Scientist: The target is BFN domain-containing protein, from bacteria, shown here as the sequence that was modelled: MRQTAIRSRINLSGVPMQEEIIEVKIQKLIGLSPNGAAVFLQCPEKTFVIFIGSYEGEALARALQAEETPRPLTHDLIRSILIGFNLEIRQLVISQIIDGAFCATLILKRCDSESDELDNEVRIDTRPSDAFVLSARLDFPIHVTREVLDNVEDLTNIADSHIQLPDPPDFPGLGTDSSDESAPG
The starting binder, a 66-residue minibinder and the first parent, is this: GRRYEWLEASEPELRIALRRMAAALRSDAPEPVVDLTDIPDARARRSLARWIRREGLPVVVRAGNQ

Predicted structure:
């Protein structure tokens, strides 16, 4: 029943009614020393990168691991606030690139049972980095507009050369996250 | 599995490497080259070269060292 919130038509203010949105997944995270992180986002057509700050990158890495990460106080507070107002986050939309910066919007909807009204969505502008952490913690989808997807460099051949191959067995002598470097021959 | 790793490179340096990797992979050359020798920071060149080689791409990386 999530179809209305996912379509490119968002009936709240400011979003083009006809713009297509495409779901993306966080495929890879690379931390940068001394500062920053690179988030690789993937859909069937492209993989592209968004750069985020160091603290947000660390928070995202912990959120993606889920099992042993300390609970971030800020995200717990945000969850409590949403519960207190009977709201849930339905999706993140990365909608524009302005001056080299990605603009992102959280789409929220009321959780009340009689509210299937078409105008109950609330839009909140946010930094992509904060919303990525929330998405990893609260498990809502990430979408990009066609406009954004058309204006990012395609990195598919770089970031996910293993996407179609069966996973190798765990490699107990090396980290589970190491890429196998396929040597020719 | 965990899907993160660390590079000793700045955002501008990684952007350069990514652009050149993408261009090299679009090339029809039999051994396309990703040339990093114009990146001033030698630590970044080494870190990026090591990373690109580990990705297993059909490219030759030139970083000024072996």
């Amino acid at each position: 029943m999530r179809q209305t919130a996912i379509r490119s038509r968002i009936n709240l203010s400011g979003v083009p009614m006809q713009e297509e949105i495409i779901e993306v997944k966080i495929q890879k995270l690379i931390g940068l020393s001394p500062n920053g992180a690179a988030v690789f986002l993937q859909c069937p057509e492209k993989t592209f990168v968004i750069f985020i700050g160091s603290y947000e990158g660390e928070a995202l890495a912990r959120a993606l691991q889920a099992e042993e990460t300390p609970r971030p106080l800020t995200h717990d507070l945000i969850r409590s606030i949403l519960i207190g107002f009977n709201l849930e986050i339905r999706q993140l939309v990365i909608s524009q690139i302005i001056d080299g910066a990605f603009c992102a919007t959280l789409i929220l909807k009321r959780c009340d049972s009689e509210s299937d009204e078409l105008d109950n969505e609330v839009r909140i502008d946010t930094r992509p980095s904060d919303a990525f952490v929330l998405s990893a913690r609260l498990d809502f989808p990430i979408h990009v507009t066609r406009e954004v997807l058309d204006n990012v460099e395609d990195l598919t051949n770089i970031a996910d050369s293993h996407i179609q191959l069966p996973d190798p067995p765990d490699f107990p002598g090396l980290g589970t996250d190491s890429s196998d470097e396929s040597a020719p021959g | 599995g965990r899907r993160y790793e660390w590079l000793e490179a700045s955002e501008p340096e990684l952007r350069i490497a990514l652009r050149r990797m993408a261009a090299a992979l679009r090339s029809d050359a039999p051994e396309p080259v990703v040339d990093l020798t114009d990146i001033p920071d030698a630590r970044a060149r080494r870190s990026l070269a090591r990373w690109i080689r580990r990705e297993g791409l059909p490219v030759v990386v030139r970083a000024g060292n072996q």
Everything we discuss, structures and outcomes alike, comes from a structure prediction model rather than from measurement, so real binding may differ. The first trial is Y4→L/E5→T, two neighbours on the binder's first strand. How does it fare?

Colleague: It is predicted to be tolerated, with no real change, so the parent stays as it is. In the parent, Y4 rests against the target's L29 and A61, and L4 covers the same two residues. E5 makes backbone H-bonds with the target's L29 and G31; T5 keeps only the one with G31, while its side chain now touches I30. The pose also shifts a little. One hydrophobic side chain replacing another at position 4 probably preserves most of the contact, though the pair doesn't show what each mutation does alone.

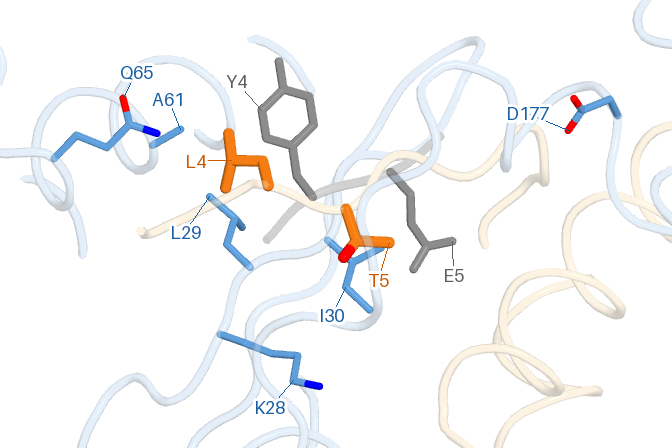
Y4→L/E5→T, with the old side chains in gray, the new ones in orange and the target's residues, including L29, I30, A61 and Q65, in blue. Dashes in these pictures mark polar contacts in a single prediction; the text counts only contacts that most of the models share.

Scientist: Next is E11→K/L25→A, both on the binder's first helix.

Colleague: The predicted effect is strongly negative, and the parent is kept. Before the change, E11 lies against the target's F51 and L25 against N157. With both mutations, the model no longer settles on a trustworthy complex, so there are no new contacts to read. K11 reverses a charge and A25 removes most of a hydrophobic side chain. Either could plausibly hurt, and this trial can't separate them.

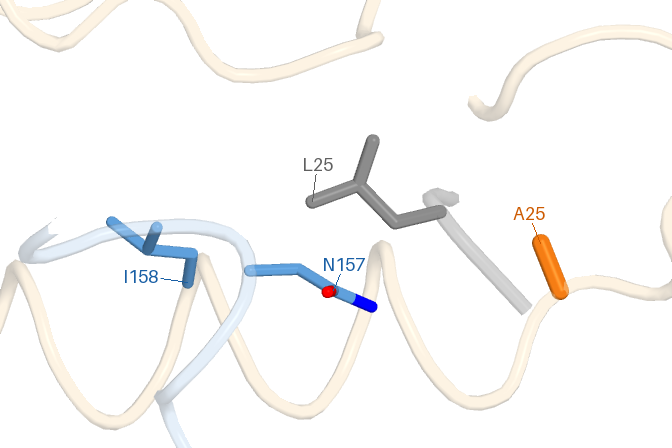
L25→A near the target's N157 and I158, with the variant laid onto the parent's pose.

Scientist: What about W6→F/E55→L? Position 6 is on the first strand and position 55 on the second helix.

Colleague: This one is superior by the score, so both mutations carry forward into a new parent. W6 touches the target's G31 and L32; F6 keeps G31 only. E55 has a salt bridge with the target's K28, and L55 gives that up for marginal contact with I158 and I163. Elsewhere, the binder's S10 gains a backbone H-bond with S33 as the pose shifts. On paper the side chains lose more than they gain, so the contacts don't explain the improvement, and neither mutation can claim it.

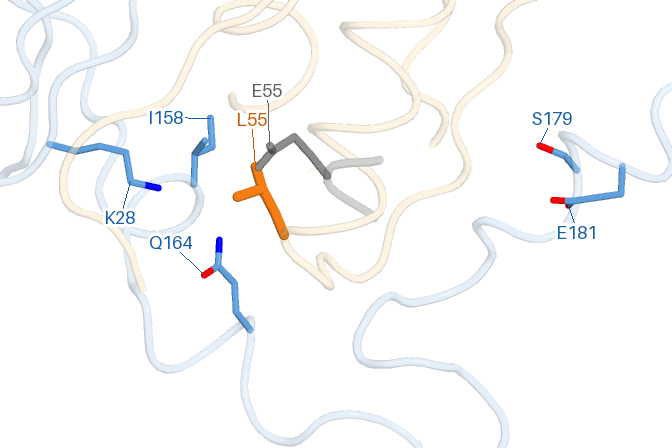
E55→L, with the target's K28 and I158 among the residues drawn.

Scientist: Now position 4 again, in the new parent: Y4→M.

Colleague: The predicted effect is close to neutral, so Y4 remains. In this parent, Y4 touches the target's L29 and Q65 and also has an H-bond to Q65. M4 loses that bond but reaches L29, I30, G31 and A61. The backbone H-bond between the binder's S10 and the target's S33 disappears too. A likely reading is that the wider hydrophobic contact offsets the lost polar ones.

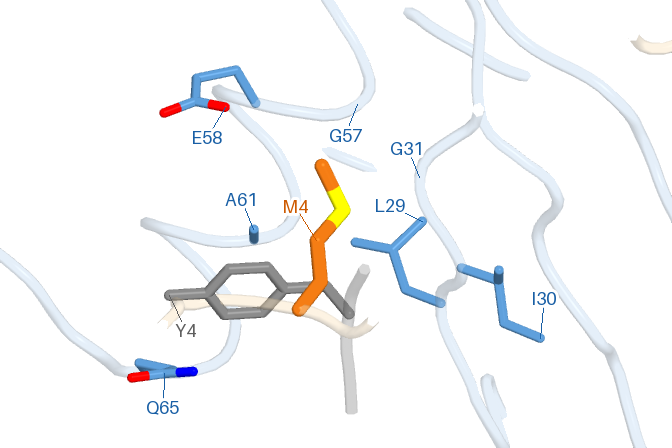
Y4→M beside the target's L29, I30, G31, A61 and Q65.

Scientist: And L57→I, in the loop after the second helix?

Colleague: It is predicted to be tolerated, without a meaningful gain, and L57 stays. L57 sits against the target's I158, whereas I57 makes only slight contact with N157 and S161. Meanwhile Y4 picks up contacts with the target's P169 and F171. Leucine and isoleucine are equal in size and similarly hydrophobic, which probably keeps the cost low.

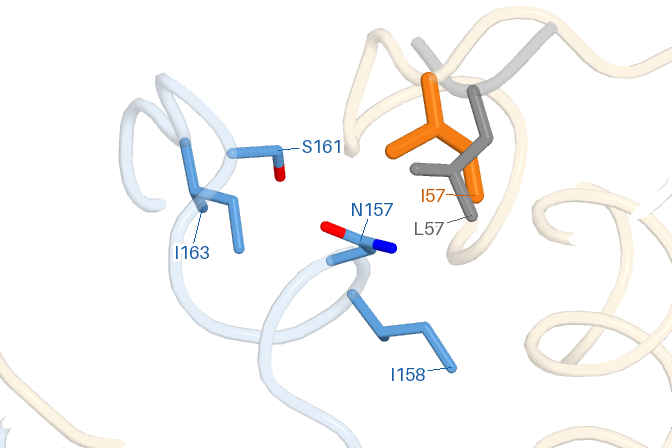
L57→I near the target's N157, I158, S161 and I163.

Scientist: Then L18→K, on the first helix.

Colleague: It is predicted to be severely damaging, and the parent is unchanged. L18 sits among the target's F40, L155 and I158, a hydrophobic patch. With K18, the model finds no pose it can stand behind. The likely reason is charge: lysine's positive group would have to give up water to sit against those greasy side chains.

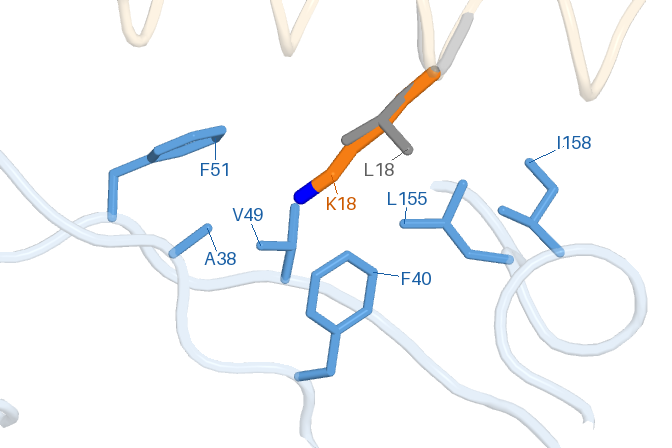
L18→K near the target's F40, L155 and I158, with the variant laid onto the parent's pose.

Scientist: How about L14→A/M21→A, also on the first helix?

Colleague: It ranks far below the parent, which stays in place. L14 fills space against the target's L32 and F51, and A14 only grazes them. M21 rests on I158, while A21 has no lasting contact with the target. The pose shifts, L18 loses its contact with L155, and a new contact between the binder's L7 and the target's L32 doesn't rescue the design. Two smaller side chains probably leave the hydrophobic surface poorly filled, but the trial doesn't say which loss matters more.

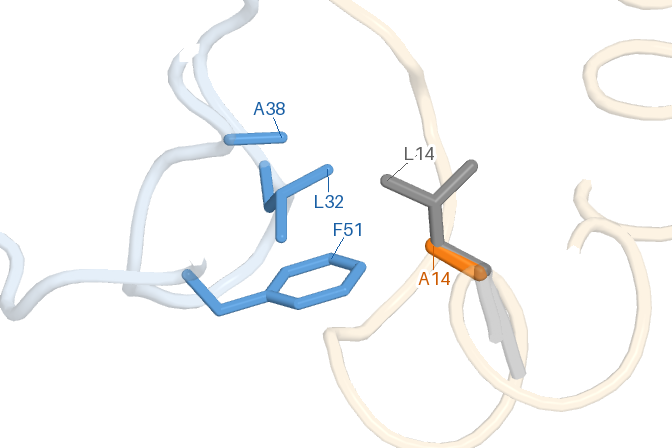
L14→A near the target's L32, A38 and F51.

Scientist: Next, R2→V, in the loop leading into the first strand.

Colleague: This mutation is predicted to be advantageous, so V2 joins the parent. R2 has no steady contact with the target here. V2 settles against the target's I26, K28 and L64, and as the pose shifts, the neighbouring R3 gains a backbone H-bond with Q27. The binder's L57 also comes to touch S161. The gain probably comes from exchanging an idle charged side chain for a compact hydrophobic one that can meet I26 and L64.

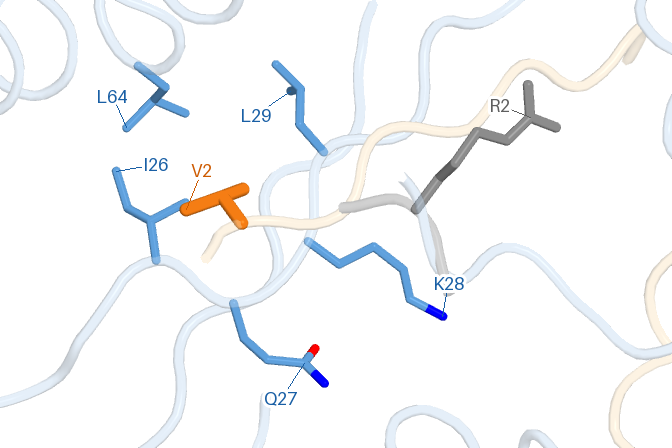
R2→V near the target's I26, K28 and L64, with the old binder laid onto the new pose.

Scientist: What does R54→N do, on the second helix?

Colleague: Very little: it is predicted to be tolerated, and R54 is retained. R54 only brushes the target's H162, and N54 only brushes Q164. With so little contact on either side of the change, the side chain here probably contributes little to the interface.

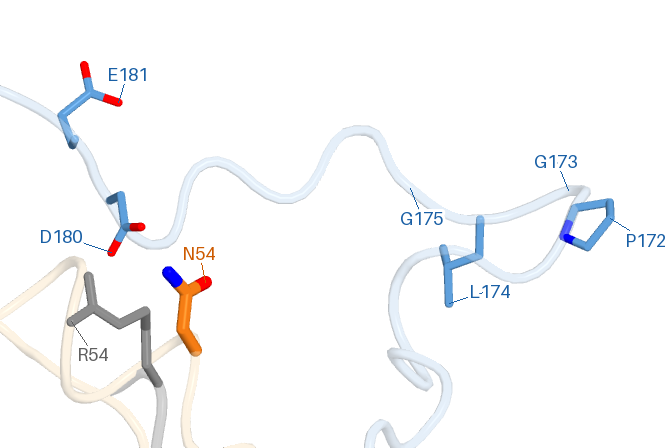
R54→N, with the target's P172, L174, D180 and E181 among the residues drawn.

Scientist: And R15→M, on the first helix?

Colleague: It is inferior by the score, so R15 stays. Both R15 and M15 lie against the target's F51, so the direct contact survives. Around it, the pose shifts: the salt bridge to the target's E153 passes from the binder's R26 to its R19, R3 loses its backbone H-bond with Q27, and F6 loses contact with S33. Those losses may contribute, but the contacts don't show why this side chain should set them off.

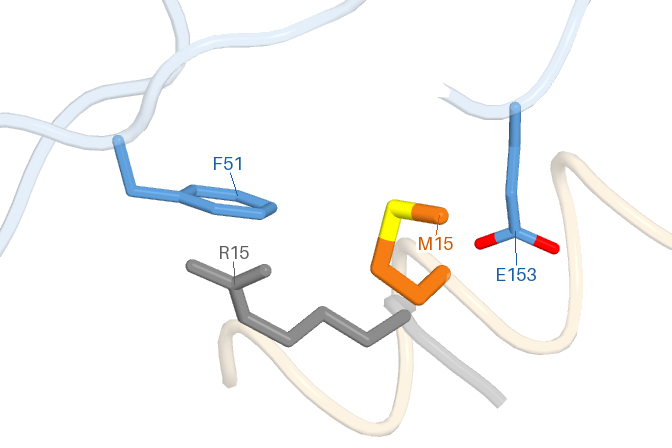
R15→M, with the target's F51 and E153.

Scientist: Back to position 21, this time alone: M21→V.

Colleague: The score hardly moves, and M21 is kept. Both M21 and V21 rest on the target's I158. Valine is smaller but still hydrophobic, which is probably enough to preserve the contact.

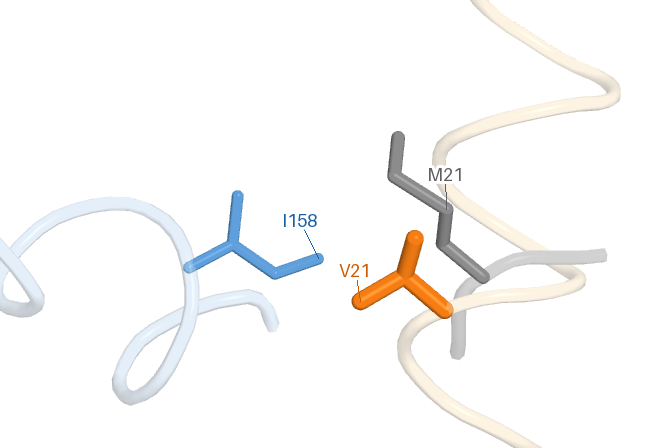
M21→V beside the target's I158.

Scientist: Now L7→N, on the first strand.

Colleague: It is predicted to bind more weakly, and L7 remains. N7 keeps the backbone H-bonds with the target's G31 and S33, so the strand pairing at this position holds. What goes is the side-chain contact between L7 and I30. The likely cost is putting a polar side chain where a hydrophobic one had a hydrophobic partner.

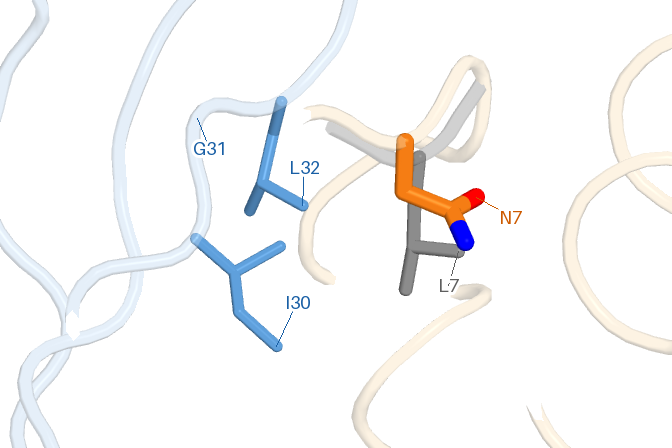
L7→N near the target's I30, G31 and L32.

Scientist: Position 25 alone, then: L25→G.

Colleague: The predicted effect is sharply negative, and the parent stands. L25 lies against the target's N157; with G25, the model offers no dependable complex. Glycine removes the whole side chain and also tends to loosen a helix, so either effect could be responsible. The result shows that a change at position 25 can be costly by itself, which makes L25→A a plausible contributor to the earlier paired failure, though not a proven one.

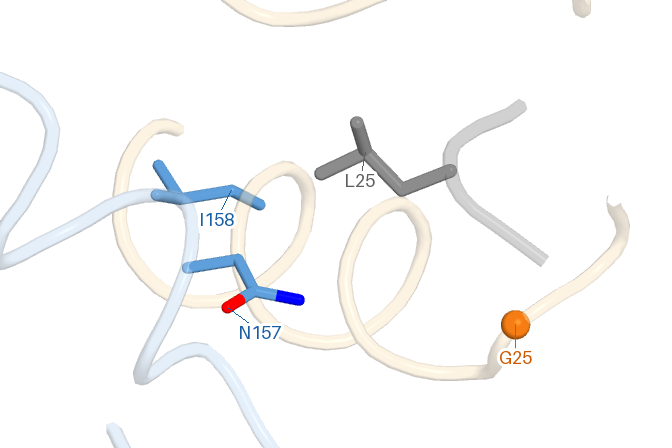
L25→G near the target's N157 and I158, with the variant laid onto the parent's pose.

Scientist: What about M21→L?

Colleague: It is predicted to be neutral, so methionine stays. L21 touches the target's I158 just as M21 does. As with valine, a hydrophobic side chain replaces another, and the contact seems content with any of the three.

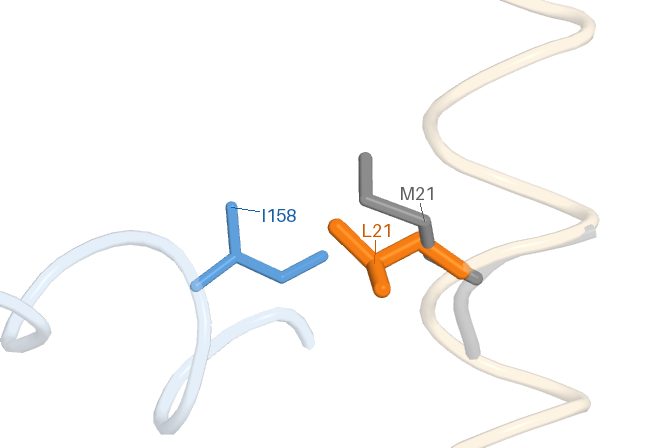
M21→L beside the target's I158.

Scientist: Position 4 once more: Y4→F.

Colleague: This is predicted to boost binding, and F4 enters the parent. Y4 touches the target's L29 and A61 in this parent. F4 keeps both and adds L64 and Q65. The two side chains differ only by a hydroxyl, so the gain probably reflects a ring that no longer has a polar group to satisfy in mostly hydrophobic surroundings.

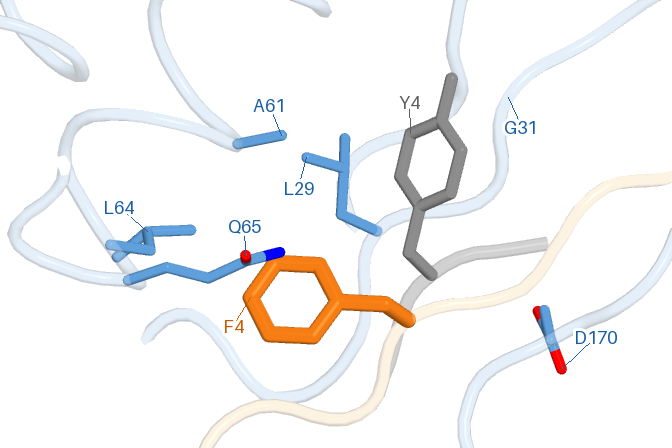
Y4→F near the target's L29, A61, L64 and Q65.

Scientist: Next comes R15→L/R26→N, two positions on the first helix.

Colleague: The pair is predicted to diminish binding by a wide margin, and the parent is unchanged. L15 still touches the target's F51. R26, however, has a salt bridge with E153, and N26 has only faint contact with N157. R19 forms a salt bridge with E153 instead, yet the design still falls, and S10 loses its backbone H-bond with S33. Removing two positive charges near an acidic residue may be part of the cost, but the shares of the two mutations can't be told apart.

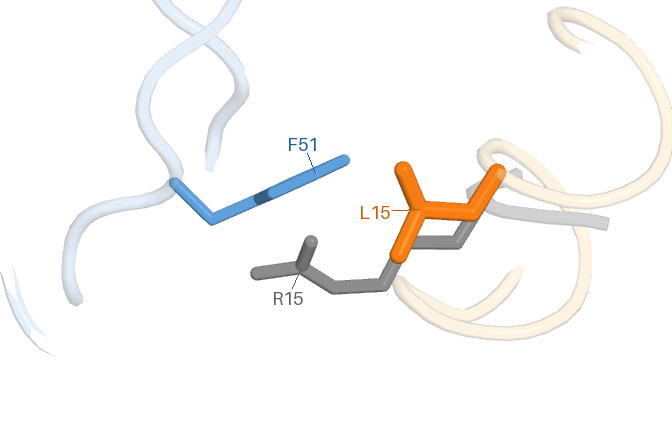
R15→L beside the target's F51.

Scientist: And R3→N, on the first strand?

Colleague: It is predicted to be tolerated but not to help, so R3 stays. N3 keeps the backbone H-bonds with the target's Q27 and L29, and still touches K28. It loses R3's contact with H162, and the neighbouring E5 no longer touches K28. The preserved backbone pairing probably explains why so little changes.

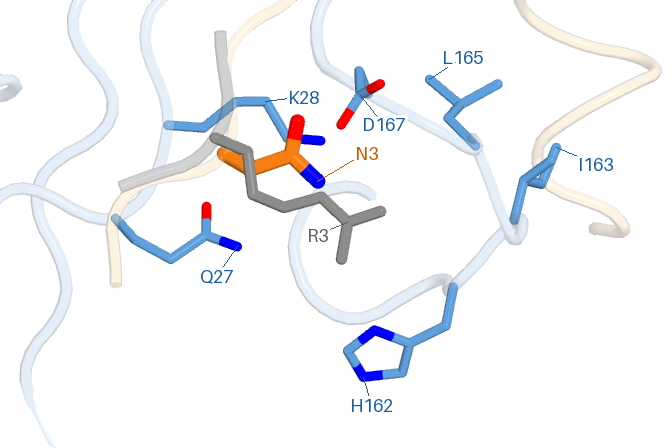
R3→N near the target's Q27, K28 and H162.

Scientist: Does anything follow that, and which design ends up on top?

Colleague: That is the last trial. The best design is the parent from Y4→F, which carries R2→V, Y4→F, W6→F and E55→L. It is predicted to bind far more tightly than the start, with a confidently modelled interface. Its sequence is: GVRFEFLEASEPELRIALRRMAAALRSDAPEPVVDLTDIPDARARRSLARWIRRLGLPVVVRAGNQ

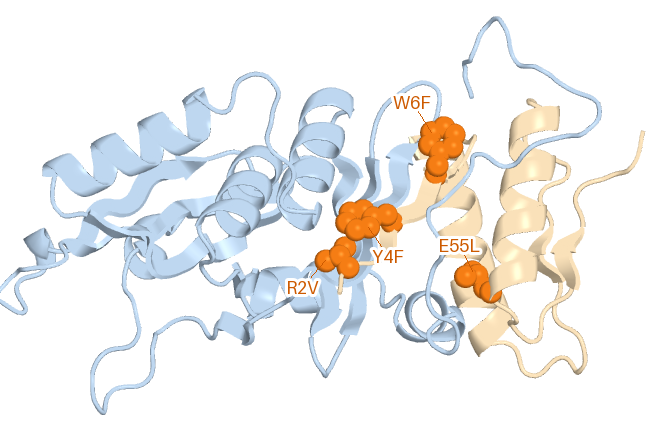
The whole final complex, with the target in pale blue, the binder in pale orange and the side chains that differ from the start as orange spheres.

Scientist: So what does this target want from a binder?

Colleague: The predictions favor two elements working together. The first is a strand running along the target's residues 27 to 33, held by backbone H-bonds from R3, E5 and L7, with A9 and S10 continuing them in the loop. Its side chains matter as well. Position 2 favors a small hydrophobic residue such as valine over arginine. Position 4 accepts leucine (tested alongside E5→T) or methionine, but phenylalanine scores best. Position 7 favors leucine over asparagine. Position 6 works as phenylalanine, though its benefit was never separated from that of E55→L.

The second is the first helix, which presents hydrophobic side chains to the target. L18 meets F40, L155 and I158, and lysine there is to be avoided. L25 should not be cut back to glycine, and probably not to alanine. Position 21 takes methionine, leucine or valine equally well. Shrinking positions 14 and 21 together to alanine is costly, so keeping both filled is the safer choice. R15 is better left alone, since methionine scores worse, and R26 is worth keeping for its salt bridge with E153, though its value was never tested alone.

Positions 3, 54 and 57 tolerated the single changes tried, so they offer some freedom. The broad lesson is to keep the strand pairing, fill the hydrophobic patches, and keep charge out of them.